The starting design was a 90-residue minibinder that lay with its first helix across a helix and several strands of phosphoribosylpyrophosphate synthetase from Mucilaginibacter. All structures were predictions, and changes in binding were scored computationally rather than measured.

The target sequence was: MKSSYHSKTDAIIDLQERGYDHDFILNNECLHCVQQSQLVCPDDFEVTEAYRFDGKKKMCDNYVIYAIRLLNNDIKGILMTPYSTLTKGLSIHLWSKLAAYLK

The starting binder sequence was: MTKEEKAKEKRLKLRVAFLRINAGLYASVFSYNKKTGKYEQPGEPYDEEALRKIMAEEKESILEDLGDNPEEYSKDIDELYENQLKKLKQ

Predicted structure:
């Protein structure tokens, strides 16, 4: 596991080469796996890696890239989300899974 | 670079753009509320004009991240945004 990447693009390229070829979208209670068209509850995935990146402009909005592995099938993928989303609007269970990697 | 390698690079960069677009829309807008006509998230809802301003700023940042030839991706990013906005309204 790398301690950091220089860019979001570099992180995504490296993760894809390591088998993280699915895309996840965050909602307030679950992940949505784009390729499988399925919701993934917090109990059904684990975070294997997390990387934080600063915004490039005056904005303070940072992004986090999570490497996600599903527990019920060996699917791996990427969740990219602004840091501000992690501090707002998530269920407690989903937040507890994702926030542990921010500190 | 071969033609095949160039096409692979473009597909990868569009995946990065797709991830960023959905992060921005989903993080800023959890769902479209047909009753109010606004895009909702925890806190203050967005009207269409406010959301599109955020999208334009994020598109500029995405193009900067993709590297040397931003014009090559601009139309594709517009299409990705419109497709995801359409899904939010369904």
């Amino acid at each position: 596991m790398k301690s950091s990447y220089h860019s979001k693009t570099d992180a995504i390229i490296d993760l894809q080469e390591r088998g993280y070829d699915h895309d996840f979208i965050l909602n307030n209670e679950c992940l949505h796996c784009v390729q499988q068209s399925q919701l993934v509850c917090p109990d059904d995935f684990e975070v294997t890696e997390a990387y934080r990146f600063d915004g490039k402009k005056k904005m303070c909005d940072n992004y986090v890239i999570y490497a996600i592995r599903l527990l019920n099938n060996d699917i791996k993928g990427i969740l990219m989300t602004p840091y501000s989303t992690l501090t707002k609007g998530l269920s407690i269970h989903l937040w507890s899974k994702l926030a542990a990697y921010l500190k | 670079m071969t033609k095949e390698e160039k096409a692979k690079e473009k597909r990868l960069k569009l995946r990065v753009a797709f991830l960023r677009i959905n992060a921005g829309l989903y993080a800023s807008v959890f769902s479209y509320n047909k009753k109010t006509g606004k895009y909702e998230q925890p806190g203050e809802p967005y009207d269409e004009e406010a959301l599109r301003k955020i999208m334009a700023e994020e598109k500029e940042s995405i193009l900067e991240d993709l590297g040397d030839n931003p014009e090559e991706y601009s139309k594709d990013i517009d299409e990705l945004y419109e497709n995801q906005l359409k899904k939010l309204k369904q």

Binder L12, V16, L19, A23 and A27 formed a nonpolar stripe running from target I13 and I12 to M80 and P82. Beside it, binder R15 paired with target D23, while D65, on the binder's second helix, paired with target K8. Each variant was compared with the template, the best design at that point.

The first variant, R20→M + L80→I, was superior by the score and became the template. Binder R20, on the first helix, had placed its positive charge close to target K8. Methionine kept the packing against target K8 and M80 and also reached Y63, plausibly relieving repulsion while still filling the space. Binder position 80, on the third helix, had no consistent target contact with either side chain, and its contribution was not isolated.

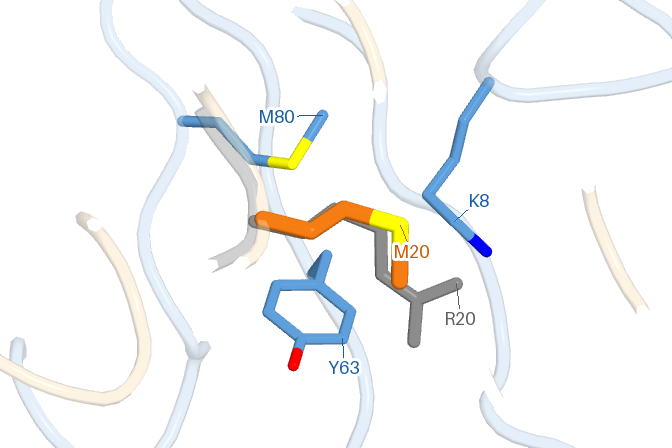
R20→M beside target K8, Y63 and M80, with the old side chain in gray, the new in orange and target residues in blue. The close-ups each come from a single predicted structure, whose polar contacts are dashed; the text counts only contacts that most of the models share.

L12→R + R15→Y was predicted to be very harmful, and the binder could no longer be placed reliably. In the template, L12 had rested on target I13, while R15 had bonded to target Q16, D23 and the backbone of Y20 and H22. Putting charge against an isoleucine and removing it beside an aspartate were both plausible causes.

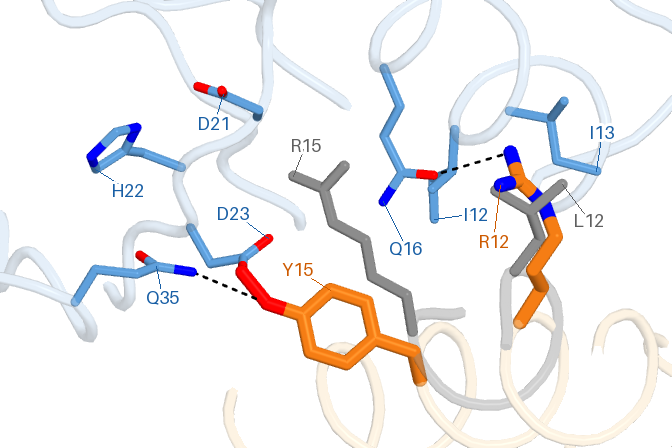
L12→R + R15→Y, with target I13, Q16, D21, H22 and D23.

G24→Y + Y26→A left the score essentially unchanged and was not retained. The new binder Y24 packed against and hydrogen-bonded to target Y63, whereas alanine at 26 gave up the contact with target I25 and only grazed L26. A gain may have offset a loss, or neither mutation may have mattered much.

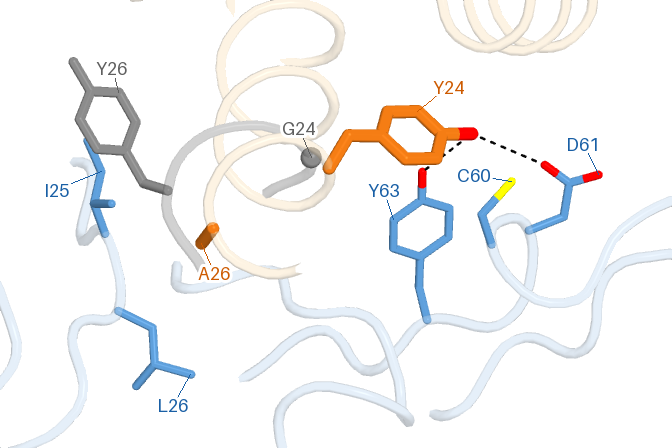
G24→Y + Y26→A, with target I25, L26 and Y63.

R15→H + F18→I was predicted to be helpful, and both mutations were carried forward. Histidine hydrogen-bonded to target Q16 and D23 but lacked the arginine's salt bridge and backbone bonds. Isoleucine lost the phenylalanine's packing on target D23 and V34. The binder also shifted, bringing V16 onto target I13, A27 onto target P82 in place of A23, and D65 to the backbone of target K8. This reseating may have outweighed the local losses, although neither mutation could be credited alone.

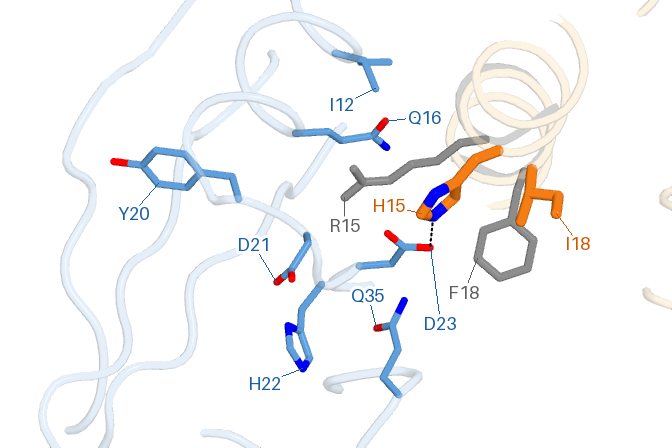
R15→H + F18→I, with target Q16, Y20, H22 and D23.

The next variant, H15→R + G24→Y, was inferior by the score. Arginine recovered the salt bridge to target D23 and the bonds to the Y20 and H22 backbone, while tyrosine, like the glycine before it, scarcely reached target Y63. Binder V16 lost target I13, and D65 lost its bond to the target K8 backbone. A richer network at one position thus did not ensure a better interface overall.

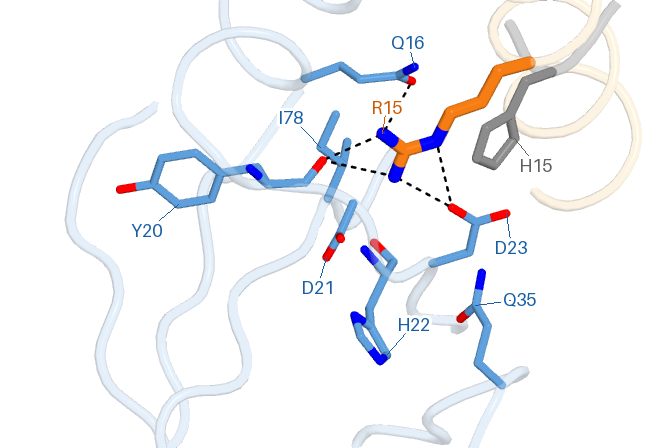
H15→R, with target Q16, Y20, D21, H22 and D23.

E4→A + D65→M proved far inferior by the score and yielded no dependable placement. Binder E4 had made no lasting target contact, but D65 had formed a salt bridge with target K8 and hydrogen bonds to T9 and the backbone of both residues. A carboxylate suits the exposed amide groups at the start of a helix, and methionine cannot replace it there, making D65→M the likelier cause.

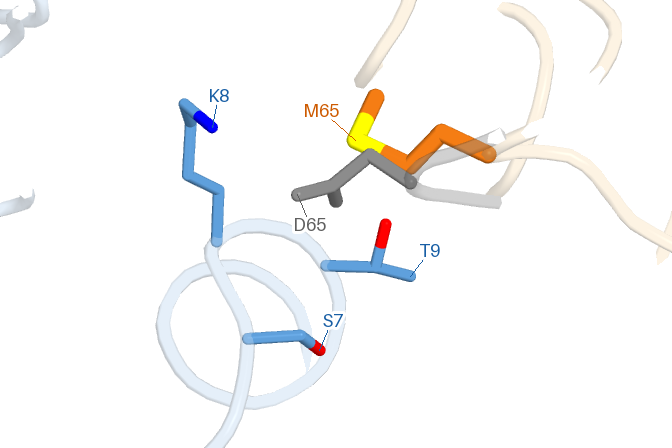
D65→M, with target S7, K8 and T9.

A27→W + L66→N was predicted to be severely harmful, leaving the arrangement of the complex uncertain. Binder A27 had sat against target P82, and L66 had only brushed target T9. Tryptophan may have been too bulky, or asparagine may have unsettled the binder's second helix beside D65, but there was no reliable structure to distinguish these possibilities.

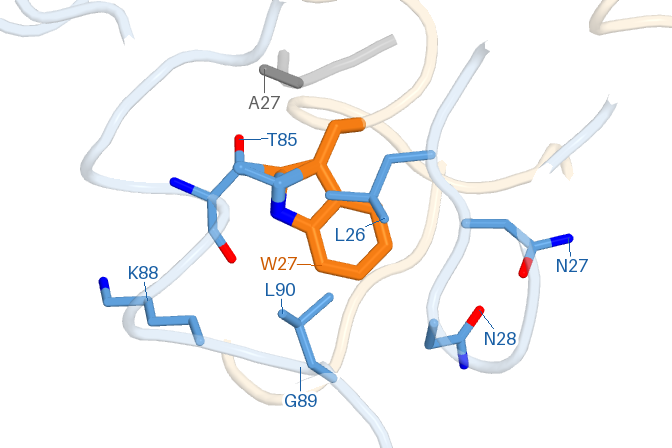
A27→W, with target L26, N27, N28 and T85.

L19→I + A27→Q was superior by the score and supplied the next template. Isoleucine kept the leucine's contacts with target I12 and D23 but leaned on M80 instead of I78. Where alanine had met only target P82, glutamine also packed against L26 and T81 and hydrogen-bonded to the L26 backbone. Its flexible chain and amide tip appeared well suited to these strands, though the benefit could have come from either mutation.

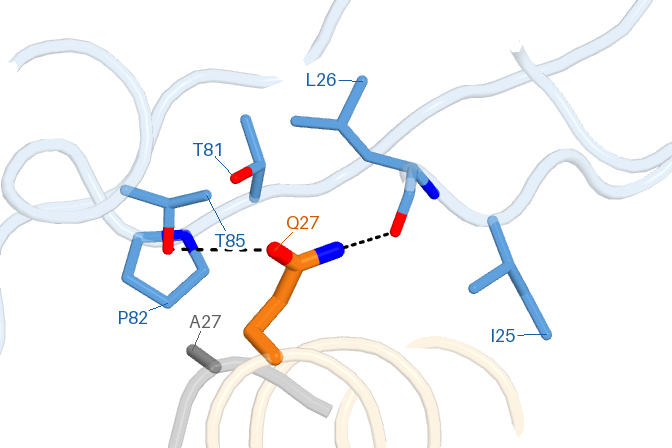
A27→Q, with target I25, L26, T81, P82 and T85.

H15→R + I19→L was predicted to be strongly harmful. Histidine had hydrogen-bonded to target D23, but this time arginine merely skimmed target Q16, and leucine moved from target M80 back to I78. Binder D65 also lost its bond to the target K8 backbone. New contacts from binder Y39 to target H32 and from binder E64 to target K57 apparently could not compensate for a poorly engaged first helix.

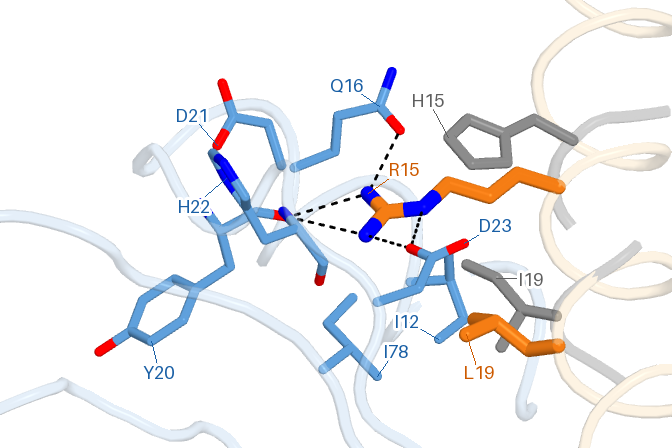
H15→R + I19→L, with target I12, Q16, D23 and I78.

By the score, I19→L + M20→Q was inferior to the template. Leucine again exchanged target M80 for I78. Glutamine stayed against target M80 but replaced the methionine's packing on K8 with a hydrogen bond. Nearby, binder K13 lost target T9, and D65 lost part of its bonding to target K8 and T9. Nonpolar packing may have been preferable at position 20, although the leucine could equally have explained the result.

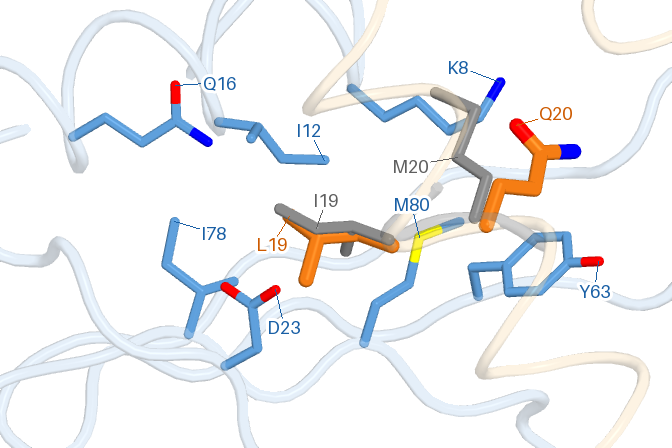
I19→L + M20→Q, with target K8, I12, I78 and M80.

S61→K + D65→L was far inferior by the score, with no trustworthy model of the complex. Binder S61 had made only marginal contact with target D61, whereas D65 had held target K8 and T9. Leucine, like methionine earlier, offered neither the charge nor the side-chain hydrogen bonds of aspartate. The similar outcome with a different accompanying mutation strengthened the inference that D65 was an anchor.

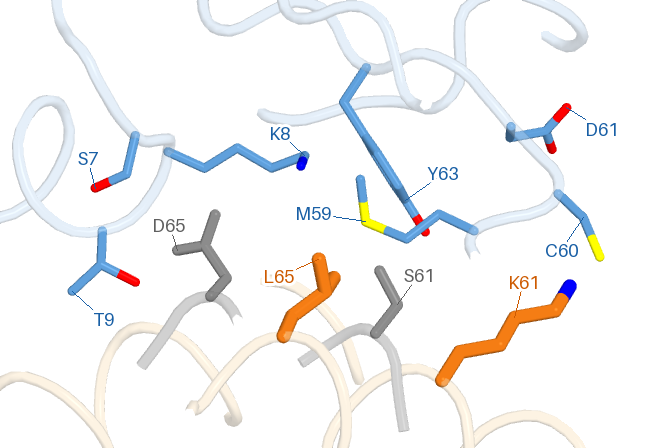
S61→K + D65→L, with target K8, T9, D61 and Y63.

H15→R + G24→Y, now applied to the template containing I19 and Q27, was predicted to be helpful and was adopted. Arginine replaced the histidine's hydrogen bond to target D23 with a salt bridge, bonded to the Y20 and H22 backbone, and packed against Q16 and D21. Position 24 remained at the fringe of target Y63. The losses at binder V16 and D65 recurred, but L12 now added a backbone hydrogen bond to target Q16 as well as packing, and binder K13 reached target I13. Since the same pair had been harmful with L19 and A27, its value evidently depended on the surrounding sequence, perhaps through how the helix was seated.

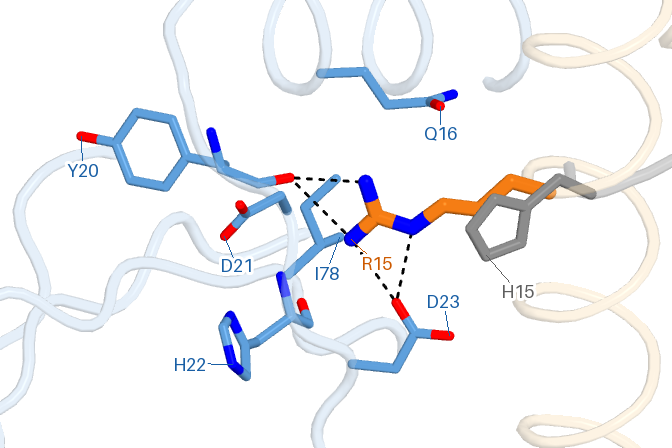
H15→R, with target Q16, Y20, D21, H22, D23 and I78.

I19→L + Y26→A was predicted to be highly harmful. Both positions kept their partners, target I12, D23, I78 and M80 for residue 19 and target I25 for residue 26, so the direct contacts did not explain the decline. Elsewhere, binder R15 gained a hydrogen bond to target Q16 while L12 lost its own, and binder K13 and Y32 parted from target I13 and N27, respectively, suggesting a subtle change of fit.

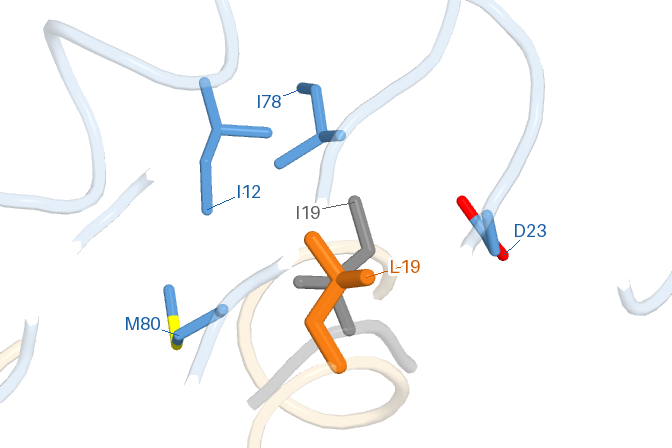
I19→L, with target I12, D23, I78 and M80.

The score judged L12→K + Q27→A far inferior. Lysine formed a salt bridge with target E17 but surrendered the leucine's packing along I13, Q16 and E17. Alanine retained only target P82, whereas Q27 had also packed on target L26 and T81 and hydrogen-bonded with M80, T81 and T85. Both ends of the binding stripe therefore lost contacts, which probably accounted for the size of the effect.

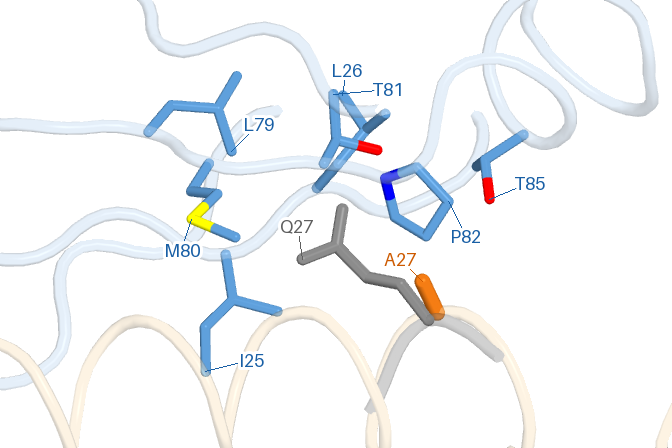
Q27→A, with target L26, M80, T81, P82 and T85.

L12→K + Y26→A was predicted to be harmful. Lysine again traded broad packing for the salt bridge to target E17, alanine lost target I25, and binder Y32 left target N27, although binder Y24 settled against target Y63. The penalty was smaller than when the same lysine accompanied Q27→A, suggesting that Q27 mattered more than Y26.

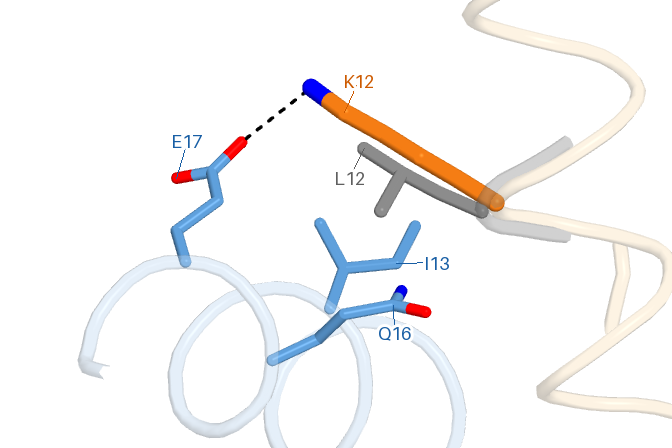
L12→K, with target I13, Q16 and E17.

I18→F + I19→L was greatly inferior by the score. Phenylalanine restored packing on target D23 and V34, where isoleucine had hardly met D23, and leucine kept the same partners as I19. However, binder L12 lost its bond to target Q16, K13 its contact with target I13, and D65 its bond to the target T9 backbone. Added bulk at 18 or altered branching at 19 may have disturbed these more distant contacts.

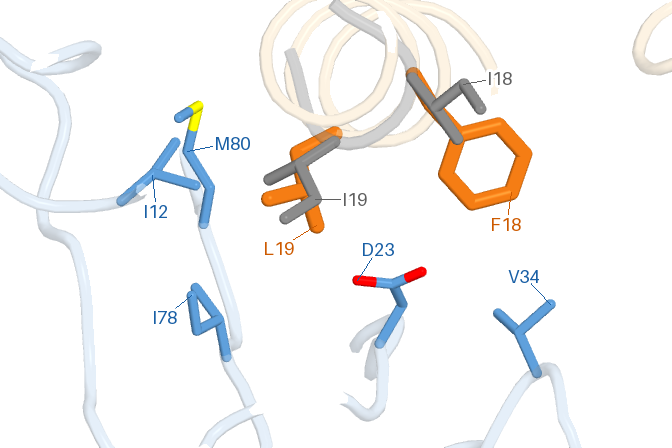
I18→F + I19→L, with target I12, D23, V34, I78 and M80.

The best design was therefore the template established by the second use of H15→R + G24→Y. It differed from the start by F18→I + L19→I + R20→M + G24→Y + A27→Q + L80→I, was far superior to it by the score, and had a confidently predicted interface.

Its sequence was: MTKEEKAKEKRLKLRVAIIMINAYLYQSVFSYNKKTGKYEQPGEPYDEEALRKIMAEEKESILEDLGDNPEEYSKDIDEIYENQLKKLKQ

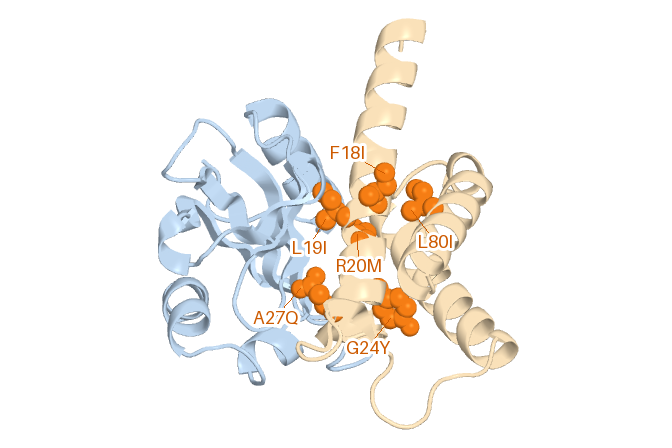
The final complex, with the target in pale blue, the binder in pale orange and side chains that differ from the start as orange spheres.

Taken together, the predictions favored a helix with a nonpolar face bordered by polar anchors. That face used binder L12 and V16 against the target's first helix, I19 among target I12, I78 and M80, and uncharged M20 beside target K8. The preferred anchors were arginine at 15 for target D23 and the adjacent backbone, in the company of I19 and Q27; glutamine at 27 for the strands around target L26 and T81; and aspartate at 65 for target K8 and T9. Binder Y26 appeared to play a supporting part, while the separate contributions of I18, Y24 and I80 remained unresolved.

The predictions disfavored positive charge at binder positions 12 and 20, nonpolar replacements for D65, and either tryptophan or a return to alanine at 27. Every variant that restored leucine at 19 was also inferior, even when that residue's partners were unchanged. Because mutations were always paired, these preferences remained inferences, but they suggested that a side chain was best judged by how the whole binder sat around it as well as by its own contacts.